The target is a Bacillota protein from the glyoxalase/bleomycin resistance protein/dioxygenase superfamily.

Target sequence: MLFQRIDTVFVLVPHLETAKGWYTKVLELPVLFEDVTNNRIVLKLGETPLTLWKTDTTYESNRPPHFNFFSEDIETAHSHLRNKGVTVEAIETYDSMSSFVFYDPFGNKLEVCSF

The binder is a 73-residue minibinder that starts as: MSVEEEADEVIAIIEKMMERDKDPGPDAASEFLRYFAMEGDKRPVLIEVYKRMKEKYGEDNEYVQVVLEAVEQ

Backbone model:
């Protein structure tokens, strides 16, 4: 097997320190380490970290999500985010899967699923 | 980074939010500014942002009001 795992997922952000504050406090993702020289902050998320990557150009991150979070309790996740003031869409259920979309302050479209 | 340079960056971020169709607009800017203000003493930057955005967009603009609220906190 040529590859063993997905090493990280990237989220593009225009302001790294503010993104760190939001992702650590709202999504409760602890910092693993900061690589400020390379405009990156790596956040702990299970076995595959999430990496914030500062871009100087534009936020082209309102595209469909390229990954999703898994939550064992999607109703609690939804309520948590709504109570924190996050823009969340309604939970939708298709057969055995539930999901909802939410947005970070920069307009990045993110998704949670449960099954 | 100077107050002016930091204000340039913050304004560019907010102006990008103003351009998006799917962004809830002022709520996103409010969330950004809330966390930006937690980074340290950002009041001088927020005052400069407010001054520039008020002059450009007018006092009644929703985003100008969001910045004013951040200054007043």
């Amino acid at each position: 097997m040529l590859f063993q795992r997905i090493d990280t997922v990237f989220v593009l952000v225009p302001h790294l320190e503010t993104a760190k504050g939001w992702y650590t406090k709202v999504l409760e993702l602890p910092v693993l380490f900061e690589d400020v020289t390379n405009n990156r902050i790596v956040l702990k998320l299970g076995e595959t970290p999430l990496t914030l990557w500062k871009t100087d150009t534009t936020y082209e991150s309102n595209r469909p999500p390229h990954f999703n979070f898994f939550s064992e309790d999607i109703e609690t996740a939804h309520s948590h985010l709504r109570n924190k003031g996050v823009t969340v869409e309604a939970i939708e259920t298709y057969d055995s899967m539930s999901s909802f979309v939410f947005y970070d302050p920069f307009g990045n479209k993110l998704e949670v699923c449960s099954f | 980074m100077s107050v002016e340079e930091e204000a340039d960056e913050v304004i560019a971020i907010i102006e990008k939010m103003m351009e998006r169709d799917k962004d809830p607009g002022p709520d996103a800017a409010s969330e950004f500014l809330r966390y930006f203000a937690m980074e340290g003493d950002k009041r001088p930057v927020l005052i400069e942002v407010y001054k520039r955005m008020k002059e450009k967009y007018g006092e009644d603009n929703e985003y100008v009001q969001v910045v004013l609220e951040a200054v007043e906190q």

The site combines a target helix, carrying Glu17, Thr18, Gly21, Trp22, Lys25 and Val26, with nearby loops that include His15, Thr58, Pro105 and Phe106. The binder's second helix lies against the target helix, while its first helix reaches the loops.

All structures and binding changes here are computed rather than measured, reflecting how a structure prediction model judges each variant's interface. Each mutant is compared with the parent sequence, meaning the best design up to that point. Substitutions are always in the binder.

## Ile13Leu/Lys16Met

In the binder's first helix, Ile13 rests against the target's Pro14 and His15, and Lys16 against its Thr58. With Ile13Leu/Lys16Met, predicted affinity falls sharply. The mutant cannot be placed reliably on the target, so there are no new contacts to show which substitution does the damage.

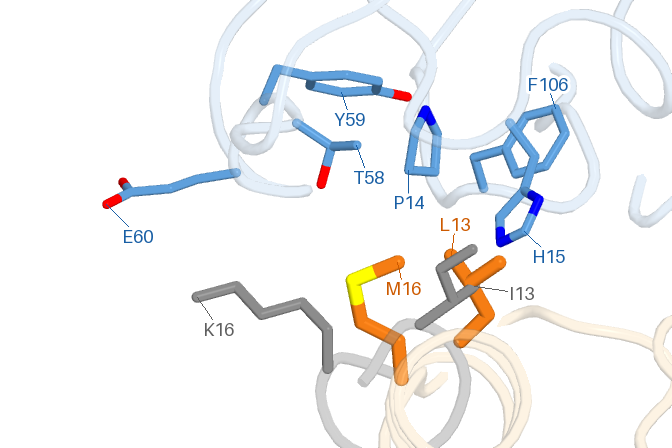
Ile13Leu/Lys16Met near the target's Pro14, His15 and Thr58, with old side chains in gray, new ones in orange and target residues in blue. Throughout, dashed lines are the polar contacts of just the one model drawn; the discussion ignores those that don't recur across predictions.

## Glu39His

Glu39, in the binder's second helix, touches the target's Glu17 and Thr18 and hydrogen bonds to both the side chain and backbone of Thr18. The Glu39His mutant is predicted to bind much more weakly. No dependable bound structure emerges, perhaps because a rigid imidazole ring cannot reproduce the two hydrogen bonds of a carboxylate.

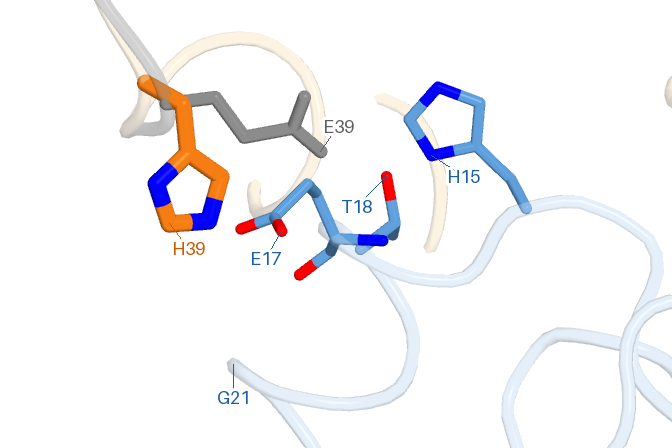
Glu39His beside the target's Glu17 and Thr18.

## Tyr35Phe

Tyr35Phe removes the hydroxyl from a second-helix ring that lies over the target's Gly21, Trp22, Lys25 and Val26. The modelled interaction gets stronger, and this mutant becomes the parent sequence.

Phenylalanine keeps the same neighbors. Elsewhere, the binder's Arg20 gains a hydrogen bond to target Thr58, and its Pro24 meets target Tyr103. Having no side chain, Gly21 leaves room for a ring, and the largely nonpolar surroundings probably suit one without a hydroxyl.

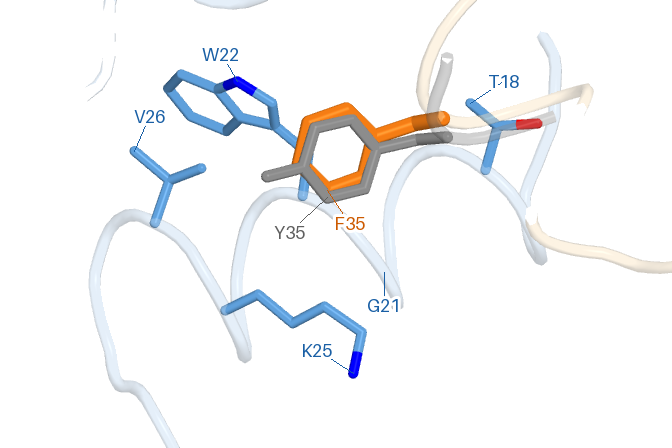
Tyr35Phe among the target's Gly21, Trp22, Lys25 and Val26.

## Ala28Met

Ala28Met lengthens a second-helix side chain that only grazes the target's Asp104 and Pro105. Predicted affinity stays about the same, so the parent sequence is kept.

Methionine reaches the target's Tyr103 and Gly107, but the binder's Glu9, Arg20 and Pro24 lose their respective contacts with target His15, Thr58 and Tyr103. The gains and losses may simply cancel.

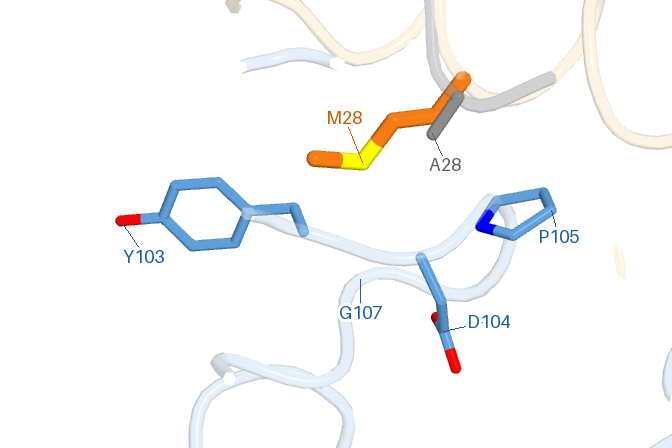
Ala28Met near the target's Tyr103, Pro105 and Gly107.

## Glu39Ala

Glu39Ala removes the carboxylate that hydrogen bonds to the target's Thr18. This mutant is predicted to bind more weakly.

Alanine still touches target Glu17 but no longer engages Thr18, and the binder's Pro24 loses contact with target Thr87 and Tyr103. The missing hydrogen bonds are the likeliest cost.

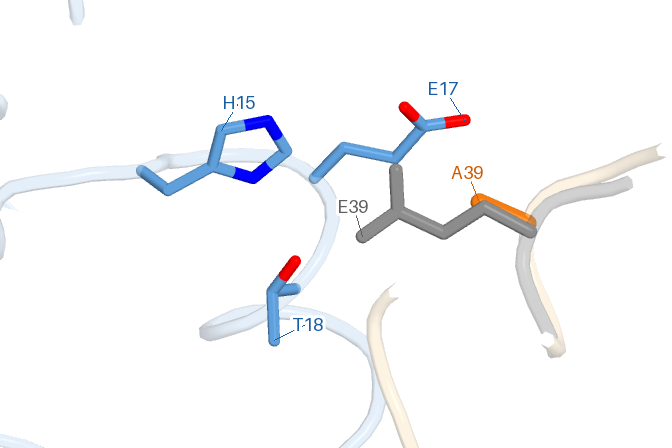
Glu39Ala with the target's His15, Glu17 and Thr18.

## Glu39Lys

Besides bonding to the target's Thr18, Glu39 sits beside its negatively charged Glu17. Glu39Lys reverses the charge on the binder side, and predicted affinity falls.

Lysine forms a salt bridge with Glu17, but it also approaches the target's positive Lys20 and gives up the Thr18 bonds. The binder's Arg20 loses its bond to target Thr58 as well. The new charge pair apparently cannot cover these costs.

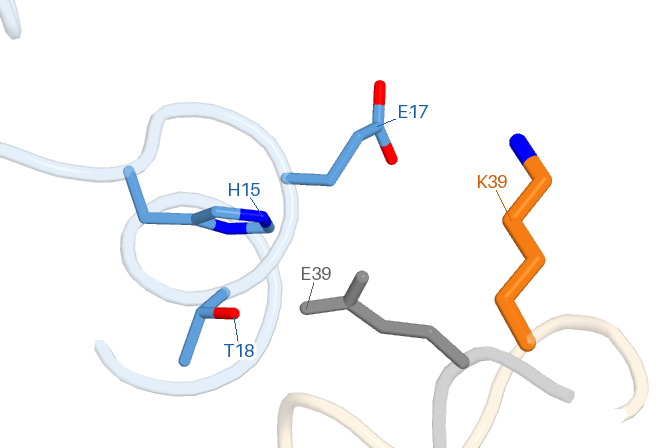
Glu39Lys next to the target's Glu17 and Thr18.

## Arg20Leu

Arg20, in the binder's first helix, hydrogen bonds to the target's Thr58 and the backbone of its Phe106. With Arg20Leu, the modelled interaction gets weaker. Leucine leans on target Ser61 instead, and its nonpolar side chain is probably a poor exchange for one that can donate hydrogen bonds to these loops.

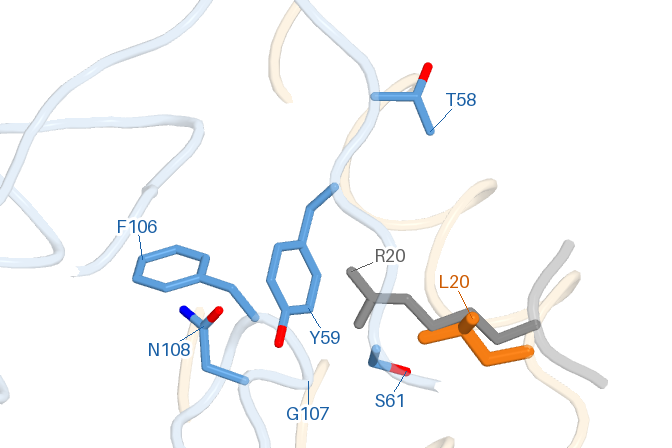
Arg20Leu near the target's Thr58, Ser61 and Phe106.

## Glu31Ile

Glu31Ile replaces a second-helix glutamate that hydrogen bonds to the target's Trp22 and lies against both that residue and Pro105. Predicted affinity drops steeply.

Isoleucine retains only the Pro105 contact. Tryptophan is mostly hydrophobic, but its ring NH is a hydrogen bond donor, and this position seems to need a side chain that can accept from it.

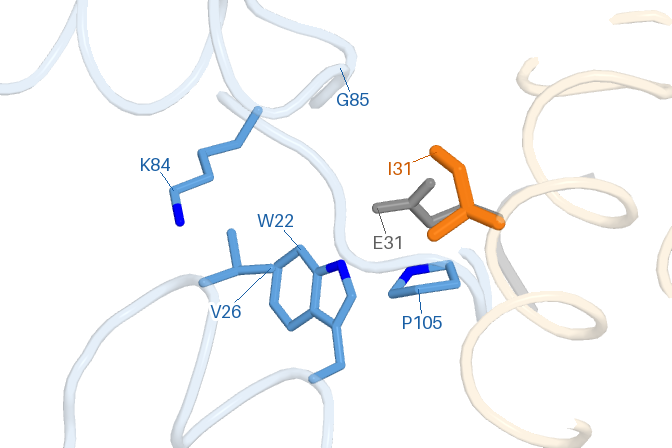
Glu31Ile with the target's Trp22 and Pro105.

## Pro24Thr/Phe35Asp

Pro24, early in the binder's second helix, touches the target's Thr87 and Tyr103, while Phe35 covers the patch around target Gly21. Pro24Thr/Phe35Asp is predicted to bind far more weakly.

The mutant has no convincing position on the target. Putting a small, charged side chain on a nonpolar patch is a plausible cause, although the effect of losing the proline cannot be separated out.

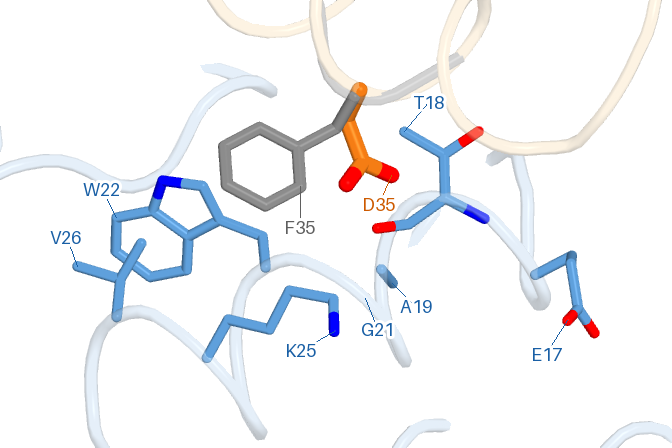
Phe35Asp, with the mutant laid onto the earlier design's pose, near the target's Gly21, Trp22, Lys25 and Val26.

## Phe32Ser

From the binder's second helix, Phe32 reaches into the space by the target's Thr18 and Phe106. Phe32Ser greatly weakens the modelled interaction and leaves the binding arrangement uncertain. Serine is probably too small and polar to fill this junction between the target's helix and loops.

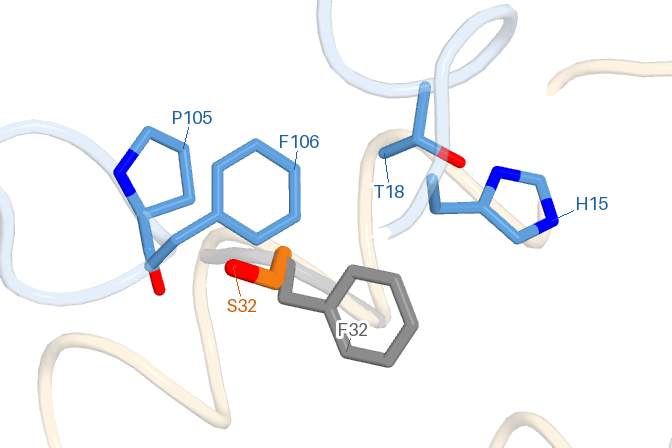
Phe32Ser, superimposed on the earlier design's pose, with the target's His15, Thr18, Pro105 and Phe106.

## Ile13Phe/Arg20Lys

Ile13Phe/Arg20Lys enlarges the residue against the target's Pro14 and His15 and replaces the arginine bonded to its Thr58 and Phe106. Predicted affinity falls a long way.

There is no trustworthy complex to inspect. Phenylalanine may crowd the loop, lysine may miss arginine's hydrogen bonds, or both may contribute.

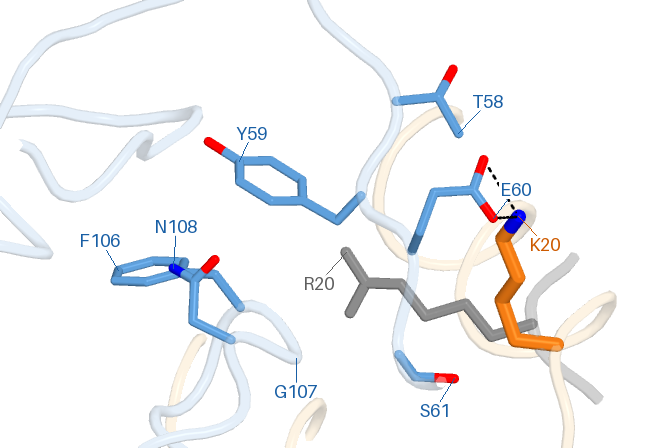
The Arg20Lys substitution near the target's Thr58, Glu60 and Phe106.

## Ala29Glu/Glu39Tyr

In the binder's second helix, Ala29 just brushes the target's Pro105, while Glu39 bonds to its Thr18. With Ala29Glu/Glu39Tyr, the modelled interaction gets much weaker.

Glu29 finds no lasting partner, and Tyr39 lies against target Glu17 and Gly21 without the Thr18 bonds. The binder's Met38 picks up target Lys25, while its Arg20 lets go of target Thr58. Losing the Thr18 bonds fits the other results at position 39, but the new charge at 29 could also matter.

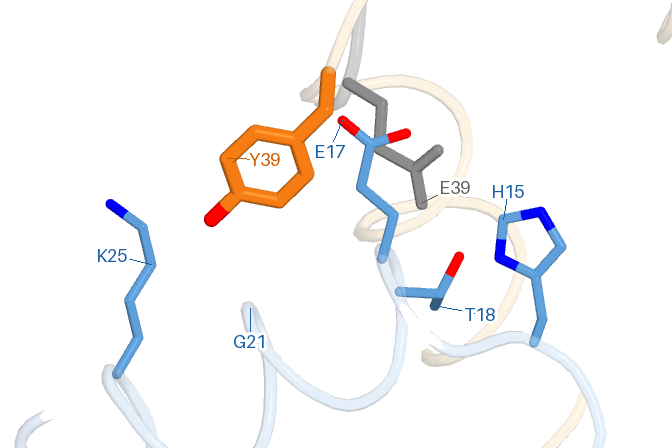
The Glu39Tyr substitution beside the target's Glu17, Thr18 and Gly21.

## Phe35Asn

Phe35Asn puts a small amide in place of the ring covering the target's Gly21, Trp22, Lys25 and Val26. The mutant is predicted to bind much more weakly. It settles into no reliable orientation, which suggests that the ring's broad nonpolar contact is central to the interface.

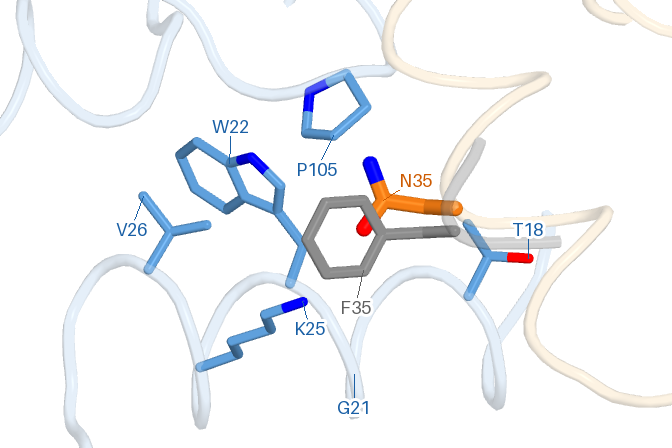
Phe35Asn among the target's Gly21, Trp22, Lys25 and Val26.

## Phe35Leu

Phe35Leu exchanges the same ring, over the target's Gly21 and Trp22, for a branched hydrophobic side chain. Predicted affinity falls sharply, and the bound structure is again uncertain.

Hydrophobicity alone appears insufficient. Of the residues tried here, only tyrosine and phenylalanine support a defined complex, pointing to a need for a large, flat aromatic face.

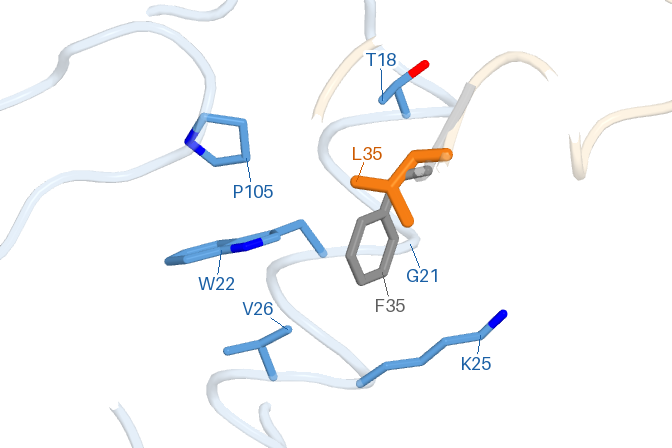
Phe35Leu with the target's Gly21, Trp22, Lys25 and Val26.

## Glu31Gln

Glu31Gln turns the carboxylate that bonds to the target's Trp22, next to its Pro105, into a neutral amide. Predicted affinity rises, and the substitution joins Tyr35Phe in the parent sequence.

Glutamine keeps the Trp22 bond and the Pro105 contact, and adds hydrogen bonds to the backbone of target Lys84 and Gly85. An amide can both accept and donate, which may explain why it outdoes glutamate, whose side chain only accepts, and isoleucine, whose side chain does neither. Elsewhere, binder Pro24 meets target Gly107, binder Asp23 comes near the like-charged target Glu89, and binder Arg20 loses its bond to target Thr58.

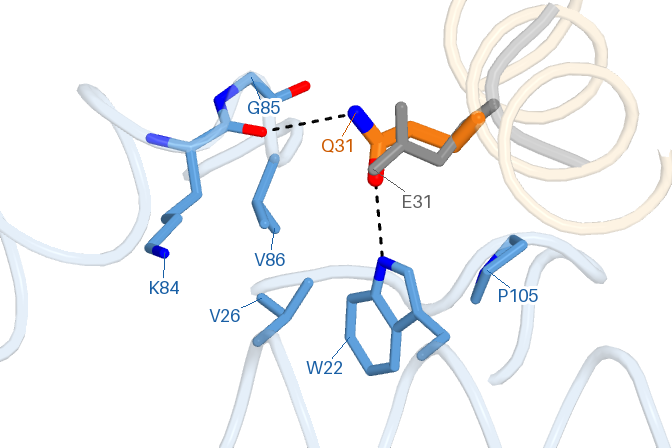
Glu31Gln near the target's Trp22, Lys84, Gly85 and Pro105.

## Phe35Asn alongside Gln31

Phe35Asn now comes in the parent sequence containing Gln31, where the ring still covers the target's Gly21, Trp22, Lys25 and Val26. The modelled interaction gets far weaker, with no credible placement of the binder. The glutamine apparently cannot make up for the missing ring.

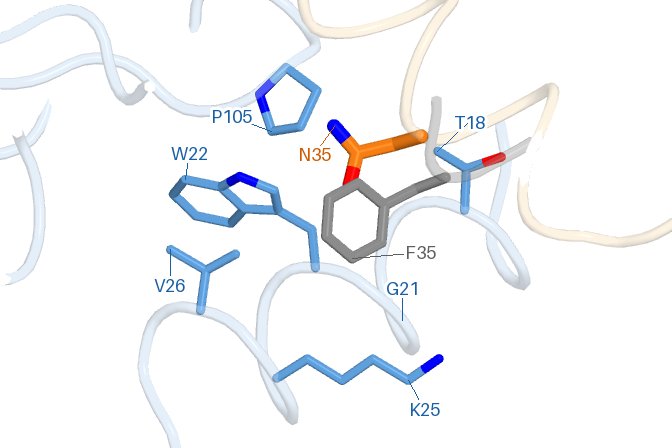
Phe35Asn beside the target's Gly21, Trp22, Lys25 and Val26.

## Asp21Met/Ala28Ile

Asp21, in the loop between the binder's first two helices, has no consistent target contact, and Ala28 rests on the target's Pro105. Asp21Met/Ala28Ile is predicted to bind more tightly, and both substitutions are carried forward.

Both new side chains reach target Tyr103 and Gly107, and Ile28 keeps the Pro105 contact. The binder's Gln31 also settles against target Trp22, and its Asp23 is no longer close to target Glu89. In exchange, binder Glu9 leaves target His15, and binder Arg20 loses its backbone bond to target Phe106. Wider nonpolar coverage around Tyr103 is a likely benefit, though neither substitution can be credited alone. Reaching that patch is no guarantee, as Ala28Met shows.

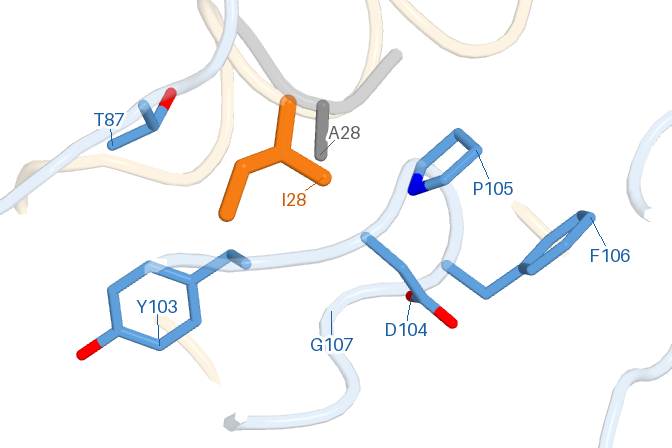
The Ala28Ile substitution near the target's Tyr103, Pro105 and Gly107.

## Met21Val

Met21Val shortens the loop residue lying on the target's Tyr103 and Gly107. Predicted affinity is essentially unchanged, and the parent sequence keeps methionine.

Valine only skims Gly107, so methionine's contacts seem dispensable. The previous gain may owe more to Ile28, or to the removal of Asp21.

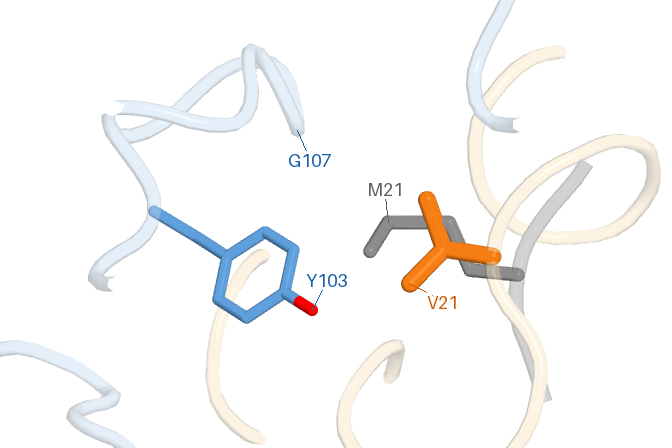
Met21Val with the target's Tyr103 and Gly107.

## Ile13Ser/Lys16Ser

Ile13 sits against the target's Pro14 and His15, while Lys16 now makes only glancing contact with its Thr58. With Ile13Ser/Lys16Ser, the modelled interaction gets weaker.

Ser13 trades the nonpolar contacts for a hydrogen bond to His15, and Ser16 remains at the fringe of Thr58. The binder's Phe32 takes over from its Phe36 against His15, and its Arg20 regains the backbone bond to target Phe106. Lost packing at position 13 is the more likely cause, although the two substitutions are not tested separately.

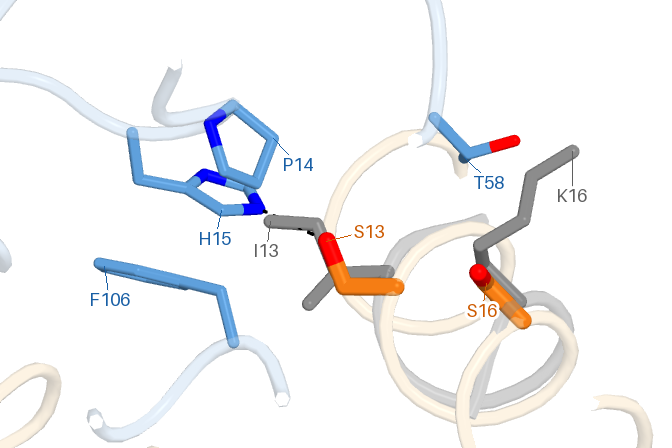
Ile13Ser/Lys16Ser near the target's Pro14, His15 and Thr58.

## What this target wants

The best design overall carries Asp21Met/Ala28Ile/Glu31Gln/Tyr35Phe. It has a confidently modelled interface and is predicted to bind far more tightly than the starting binder.

Its sequence is: MSVEEEADEVIAIIEKMMERMKDPGPDIASQFLRFFAMEGDKRPVLIEVYKRMKEKYGEDNEYVQVVLEAVEQ

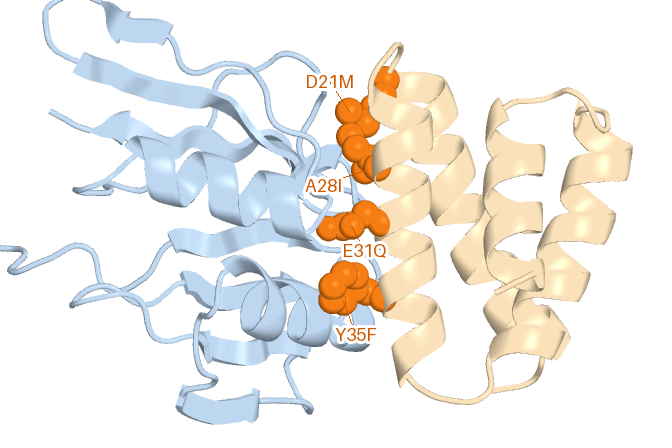
The whole final complex, with the target in pale blue, the binder in pale orange and the side chains that differ from the start as orange spheres.

The predictions favor an interface carried by the binder's second helix. Position 35 calls for an aromatic ring, preferably phenylalanine, over the target's Gly21 and Trp22, and position 32 for a bulky side chain such as phenylalanine against its Thr18, Pro105 and Phe106. Polar residues flank these rings: glutamine at 31 bonds to target Trp22 and the Gly85 backbone, and glutamate at 39 bonds to target Thr18.

Around that core, the predictions favor isoleucine at 28 paired with methionine or valine at 21, near the target's Tyr103 and Gly107. In the first helix they support keeping Ile13, against target Pro14 and His15, and Arg20, which forms a salt bridge with target Glu60 in the best design.

The changes to avoid are those that remove the ring at 32 or 35, put a nonpolar residue at 20 or 31, or replace Glu39. Even a new salt bridge or hydrogen bond can come with lower predicted affinity when it displaces contacts that already fit.